# Minibinder variants against a DUF4844 domain-containing protein

The target is a DUF4844 domain-containing protein: MKLLRIFLVTGFLLLSGCSKANEHPDNSLNTGIIKQLYQFQKQDHFVGDGYLYTGVQDKQQKELLNQKVAQTAEAYIQLYQGSQQPNKEQRLKILSDGIHQIDPDSLDTEDREQVATTFEHFLDITGLESSEGILNTWIYNEEINKLIEDNHSTQSK

The starting minibinder is: MWEYIRKRGKRASGKSPESIAMSRMVEEILREREGEILTRDPEEFIREVFREAARRLGITGEESLRELAGIVLQMYKLALKLKRLEELLAAQ

Predicted complex (target, then binder):
């Protein structure tokens, strides 16, 4: 677990700057979630941390990856704008659709892990305890395929 | 360190009884074989943990095996990172 990444998540302290002074309280949980999604949408998630993660070096690839994260955040924003309490399946579908727009084979291991960690924050924002296999399958697809293939060919030993 | 590995396993698994059993079984096997984590070839060790967990749980369906494989990879890679960090800190 990287303590630096936890520190970045807590950077959403701007939630204390509530902007609901002119409206009667309605669904304040959704408003807070949507505000977090807007802030998450604006971040560069693939900048180096000056320590273990070097960042995505290619500008076009970094912009593409941040765009896919932002598109996923936008889909969540629209979900919470249209539903007071989105169910688990709706939230997981957006997560799955979003991360599958990124080809894991186009990334080295370090960048692939950063993508998965970035998408994990959507679990925290949307109140999901688990991606139910979506993120771990995406990041380790090749290794999972190899384990399954080896298991099918156990008689070859 | 095992609290972090356990949390990673829970996050990697679904919530069905089978999925929870997978996460618990992988932790049990990794704890039994903790002394091998730093010394064994990762690919061979991962395969052994995967096969043993599947055997103990009686899992034969491909979709369940794929979920188990993902859980093994998530928990093992974290365990390896934490063991390496422990060794680095002990060397100071």
């Amino acid at each position: 677990m990287k303590l630096l990444r936890i520190f970045l998540v807590t950077g959403f302290l701007l939630l204390s700057g509530c902007s609901k002074a002119n409206e009667h309280p309605d669904n304040s949980l959704n408003t807070g979630i949507i505000k977090q999604l807007y802030q998450f949408q604006k971040q560069d998630h693939f900048v180096g941390d000056g320590y273990l993660y070097t960042g995505v070096q290619d500008k076009q690839q970094k912009e593409l990856l941040n765009q896919k994260v932002a598109q996923t955040a936008e889909a969540y924003i629209q979900l919470y704008q249209g539903s007071q309490q989105p169910n688990k399946e709706q939230r997981l579908k957006i997560l799955s659709d979003g991360i599958h727009q990124i080809d894991p084979d186009s990334l080295d291991t370090e960048d692939r892990e950063q993508v998965a960690t970035t998408f994990e924050h959507f679990l925290d924002i949307t109140g999901l305890e688990s991606s139910e296999g979506i993120l771990n399958t995406w990041i380790y697809n090749e290794e999972i395929n190899k384990l399954i293939e080896d298991n099918h060919s156990t008689q070859s030993k | 360190m095992w609290e972090y590995i356990r949390k990673r396993g829970k996050r990697a698994s679904g919530k069905s009884p089978e999925s929870i059993a997978m996460s618990r079984m992988v932790e049990e096997i990794l704890r039994e074989r903790e002394g091998e984590i730093l010394t064994r070839d990762p690919e061979e060790f991962i395969r052994e943990v995967f096969r043993e967990a599947a055997r103990r749980l009686g899992i034969t369906g491909e979709e369940s095996l794929r979920e188990l494989a993902g859980i093994v990879l998530q928990m093992y890679k974290l365990a390896l990172k934490l063991k390496r960090l422990e060794e680095l800190l002990a060397a100071q």

All structures and changes in binding described here are computational predictions, not laboratory measurements.

## Trial 1: Arg66Asp

With Arg66Asp in helix 4, the modelled interface deteriorates sharply. The original arginine lies against target Ile144 and Ile148 and hydrogen-bonds to Asn145. Aspartate is probably too short to do the same, although the variant cannot be placed reliably enough to tell.

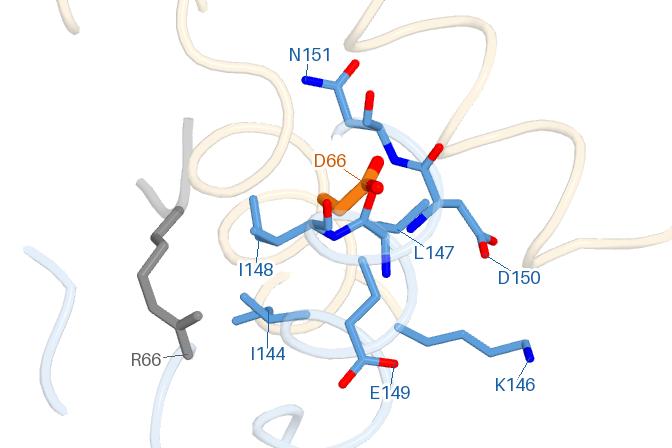
Arg66Asp overlaid on the earlier pose, with the old side chain gray, the new one orange and target residues, including Ile144 and Ile148, blue. In every panel, a dashed line is a polar contact in that particular model; some don't hold up in repeat predictions, and the text doesn't count them.

## Trial 2: Lys77Arg

Lys77Arg, also in helix 4, improves the modelled interface and becomes the baseline. Contact with target Tyr140 persists, while the salt bridge moves from Glu143 to Glu113. Arginine's longer reach and broader charged group may suit this acidic neighbourhood better.

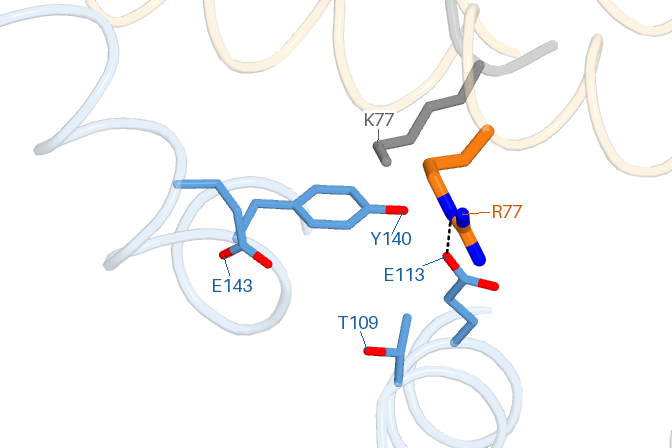
Lys77Arg with target Glu113, Tyr140 and Glu143.

## Trial 3: Arg11Tyr

The modelled interface deteriorates with Arg11Tyr in helix 1. Arginine touches target Leu123, pairs with Asp124 and makes a backbone hydrogen bond to Ser130; tyrosine instead rests against Glu120. A neutral ring cannot replace the salt bridge, which may explain the decline.

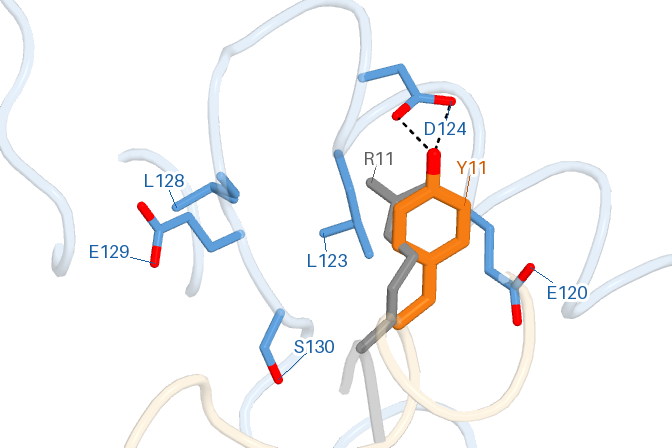
Arg11Tyr with target Glu120, Leu123, Asp124 and Ser130.

## Trial 4: Gly70Tyr

Gly70Tyr, in helix 4, makes the modelled interface deteriorate severely. Glycine only grazes target Asn136 and Ile144, whereas tyrosine presses against both, reaches Ile139 and Tyr140, and hydrogen-bonds to Glu120. However, the binder shifts, and its Arg11 and Ser13 lose their backbone hydrogen bonds to target Ser130. The ring apparently gains local contacts at the expense of the overall fit.

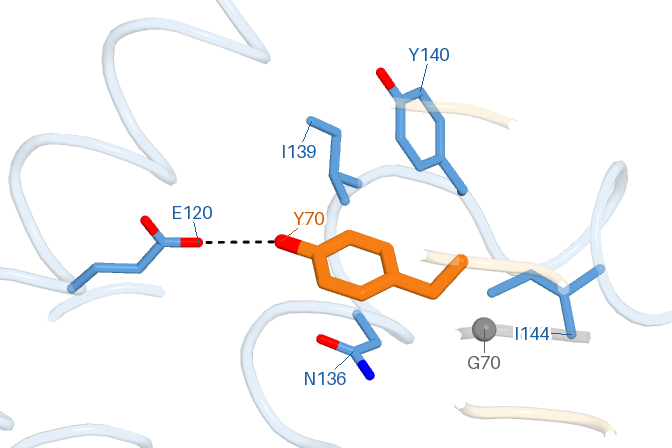
Gly70Tyr with target Glu120, Asn136, Ile139, Tyr140 and Ile144.

## Trial 5: Arg51Thr

Arg51Thr in helix 3 leaves the modelled interface essentially unchanged and is not kept. Arginine's hydrogen bond to the backbone of target Asp150 disappears, and threonine finds no lasting partner, so that bond seems dispensable.

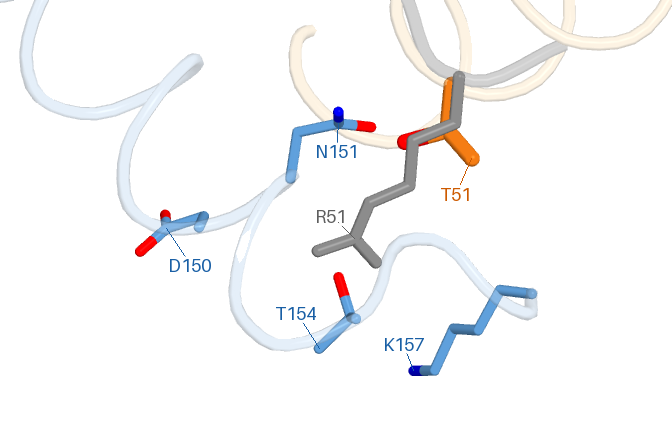
Arg51Thr with target Asp150, Asn151 and Thr154.

## Trial 6: Arg8Lys

With Arg8Lys in helix 1, the modelled interface improves, and the mutation joins the baseline. Both side chains form a salt bridge with target Glu120. Elsewhere, binder Arg77 settles against target Glu113, but binder Glu43 approaches the similarly charged target Asp150. These mixed changes do not clearly explain the gain.

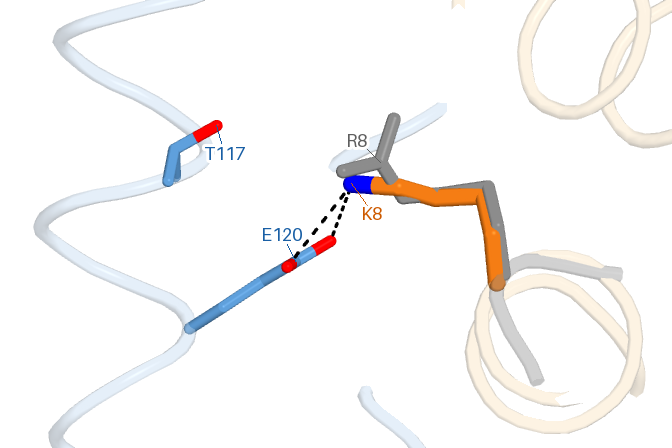
Arg8Lys with target Thr117 and Glu120.

## Trial 7: Gly61Asp/Ala69Leu

The modelled interface deteriorates greatly under Gly61Asp/Ala69Leu. Loop position 61 has no persistent target contact before or after. In helix 4, Leu69 adds target Ile148 to alanine's partners, Ile144 and Leu147, but binder Ile46, Phe50 and Leu73 all lose contact with target Leu147. Crowding by leucine is plausible, although the mutations are not tested separately.

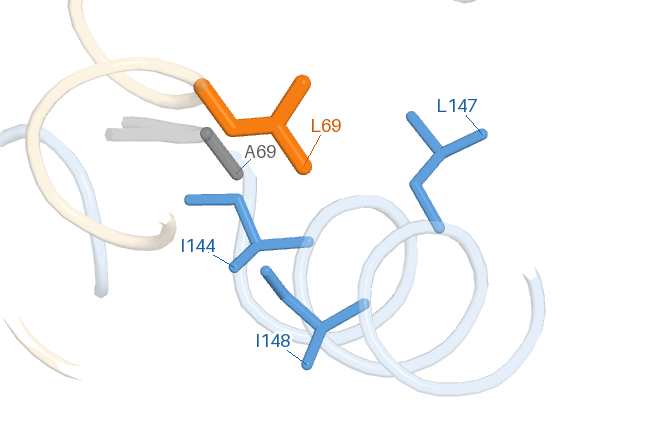
Ala69Leu with target Ile144, Leu147 and Ile148.

## Trial 8: Arg77Glu

Arg77Glu reverses a charge in helix 4, and the modelled interface deteriorates steeply. The baseline arginine forms salt bridges with target Glu110 and Glu113. Glutamate still touches target Tyr140 but puts a negative charge beside Glu113. Since lysine and arginine both fare better, this site appears to need a positive charge.

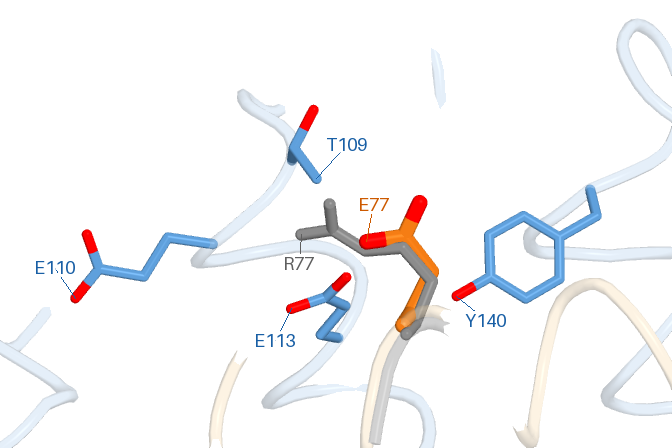
Arg77Glu with target Glu110, Glu113 and Tyr140.

## Trial 9: Ala12Gln

After Ala12Gln in helix 1, the modelled interface holds steady, and the baseline stands. Alanine's backbone hydrogen bond to target Asn136 gives way to packing against it, with new hydrogen bonds to Glu120, Ser131 and the Gly133 backbone. These may only repay the cost of ordering and desolvating a flexible polar side chain.

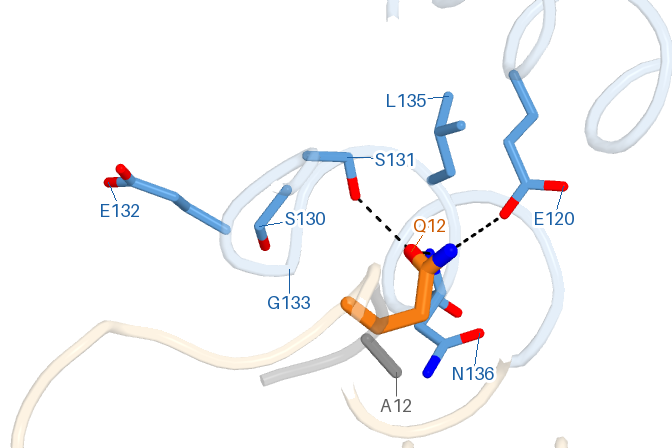
Ala12Gln with target Glu120, Ser131, Gly133 and Asn136.

## Trial 10: Pro42Ala

Pro42Ala in helix 3 makes no appreciable difference to the modelled interface and is not carried forward. Neither residue engages the target consistently, which fits a position outside the binding surface.

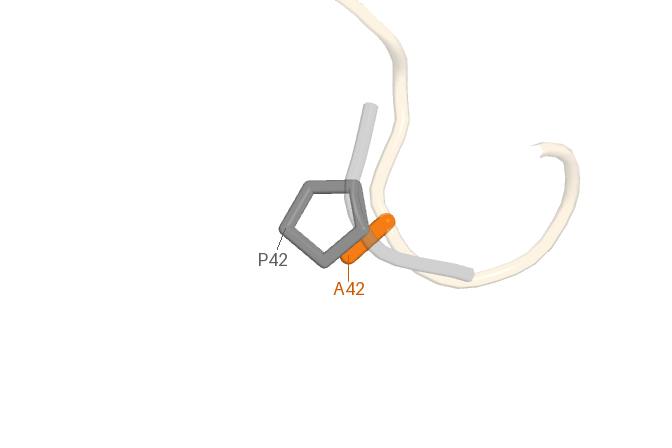
Pro42Ala, with no target residue near enough to be drawn.

## Trial 11: Phe50Ile/Arg66Lys

With Phe50Ile/Arg66Lys, in helices 3 and 4, the modelled interface deteriorates markedly. Ile50 keeps contact with target Leu147 but loses Asn151, while Lys66 keeps target Ile144 but loses Ile148 and the hydrogen bond to Asn145. Both replacements cover less of the target helix, and either or both could be responsible.

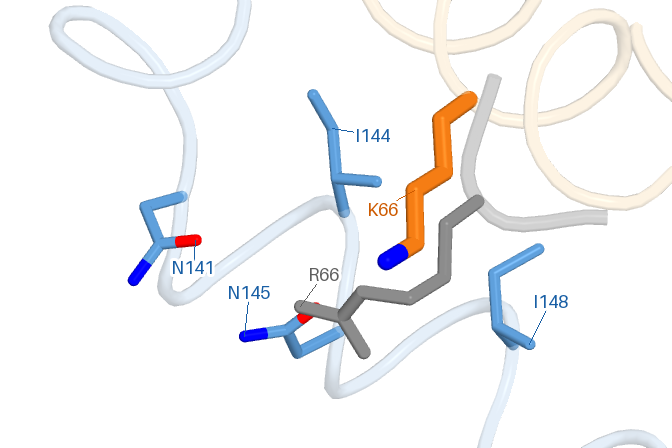
Arg66Lys with target Ile144, Asn145 and Ile148.

## Trial 12: Leu73Val

Leu73Val in helix 4 causes the modelled interface to deteriorate. Leucine spans target Tyr140, Glu143, Ile144 and Leu147, whereas the shorter valine reaches only Tyr140 and Glu143. The lost hydrophobic packing is the likely cause.

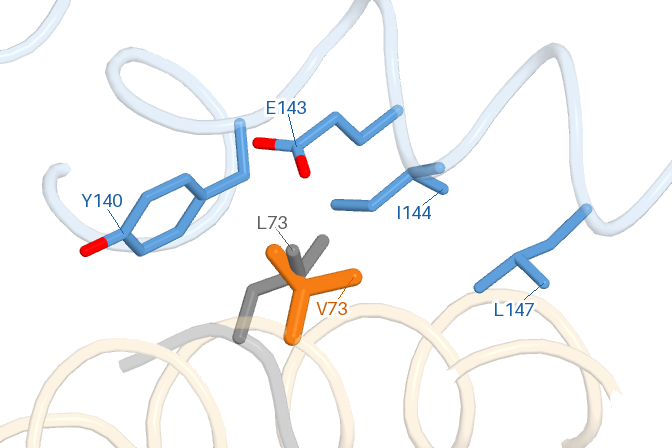
Leu73Val with target Tyr140, Glu143, Ile144 and Leu147.

## Trial 13: Lys15Ser/Gln74Leu

The modelled interface improves with Lys15Ser/Gln74Leu, and both mutations enter the baseline. Loop residue 15 gives up its salt bridge with target Glu129 and now just brushes Glu132. In helix 4, Leu74 lacks glutamine's hydrogen bond to target Asn136 but still lies against Asn136 and Tyr140. Binder Ala12 switches its backbone hydrogen bond from target Asn136 to Gly133, and binder Gly70 gains one to Asn136. A nonpolar neighbour may suit the Tyr140 ring, but neither mutation can be credited alone.

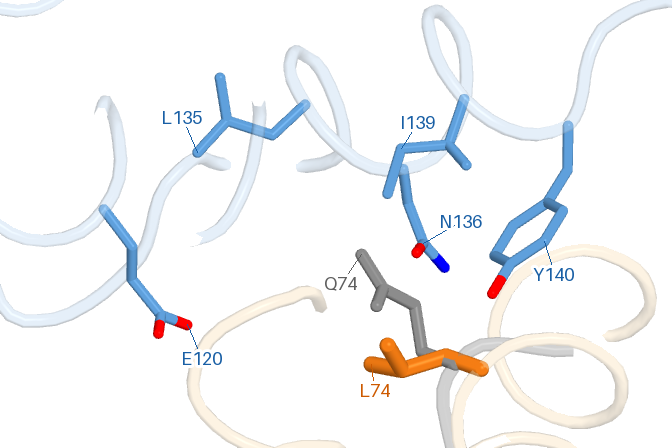
Gln74Leu with target Asn136, Ile139 and Tyr140.

## Trial 14: Lys81Phe

Under Lys81Phe in helix 4, the modelled interface deteriorates substantially. The salt bridge with target Glu113 vanishes, phenylalanine makes no stable contact in its place, and binder Leu85 parts from target Tyr51. Charge pairing seems more useful here than hydrophobic bulk.

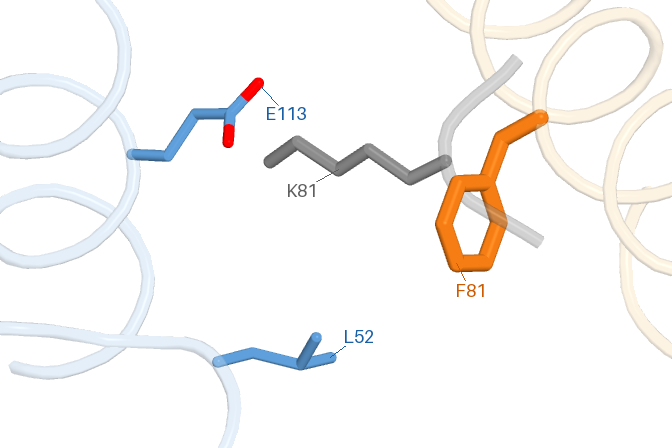
Lys81Phe with target Leu52 and Glu113.

## Trial 15: Ala12Asn/Lys81Ile

Ala12Asn/Lys81Ile alters helices 1 and 4, and the modelled interface deteriorates. Asn12 hydrogen-bonds to target Glu120 but loses the backbone bond to Gly133. Ile81 scarcely reaches target Glu113 and cannot form a salt bridge. That loss echoes Lys81Phe, although the contribution of Asn12 is not isolated.

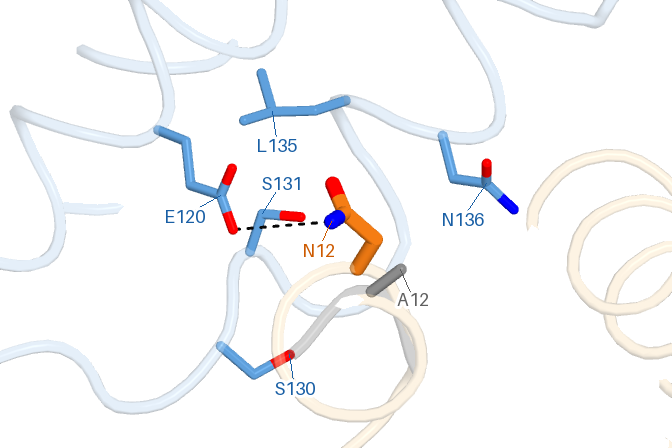
Ala12Asn with target Glu120, Ser131 and Asn136.

## Arg8Lys/Lys15Ser/Gln74Leu/Lys77Arg

The best design in the series carries Arg8Lys/Lys15Ser/Gln74Leu/Lys77Arg. Its modelled interface is confidently predicted and improves greatly on that of the starting design.

Its sequence is: MWEYIRKKGKRASGSSPESIAMSRMVEEILREREGEILTRDPEEFIREVFREAARRLGITGEESLRELAGIVLLMYRLALKLKRLEELLAAQ

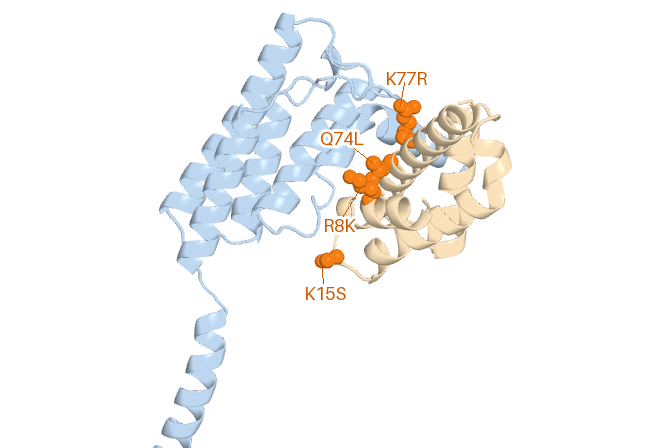
The final complex, with the target pale blue, the binder pale orange and side chains that differ from the start as orange spheres.

## What the target wants from a binder

The predictions favor a binder whose helix 4 fits closely along target Tyr140, Ile144, Leu147 and Ile148, supported by binder Ile46, Arg47 and Phe50 from helix 3. Binder position 73 appears to need leucine's hydrophobic reach, and position 66 arginine's combination of packing and hydrogen bonding. Leucine at 74 is favored, at least together with serine at 15.

Around this core, the predictions favor positive side chains facing the target's acidic residues: binder Arg77 and Lys81 at Glu113, binder Arg11 at Asp124, and binder Lys8 at Glu120.

They disfavor acidic residues at binder positions 66 and 77, uncharged replacements at 11 and 81, and a shorter side chain at 73. Position 70, and probably 69, should stay small, since added bulk there accompanies lost contacts elsewhere in the interface.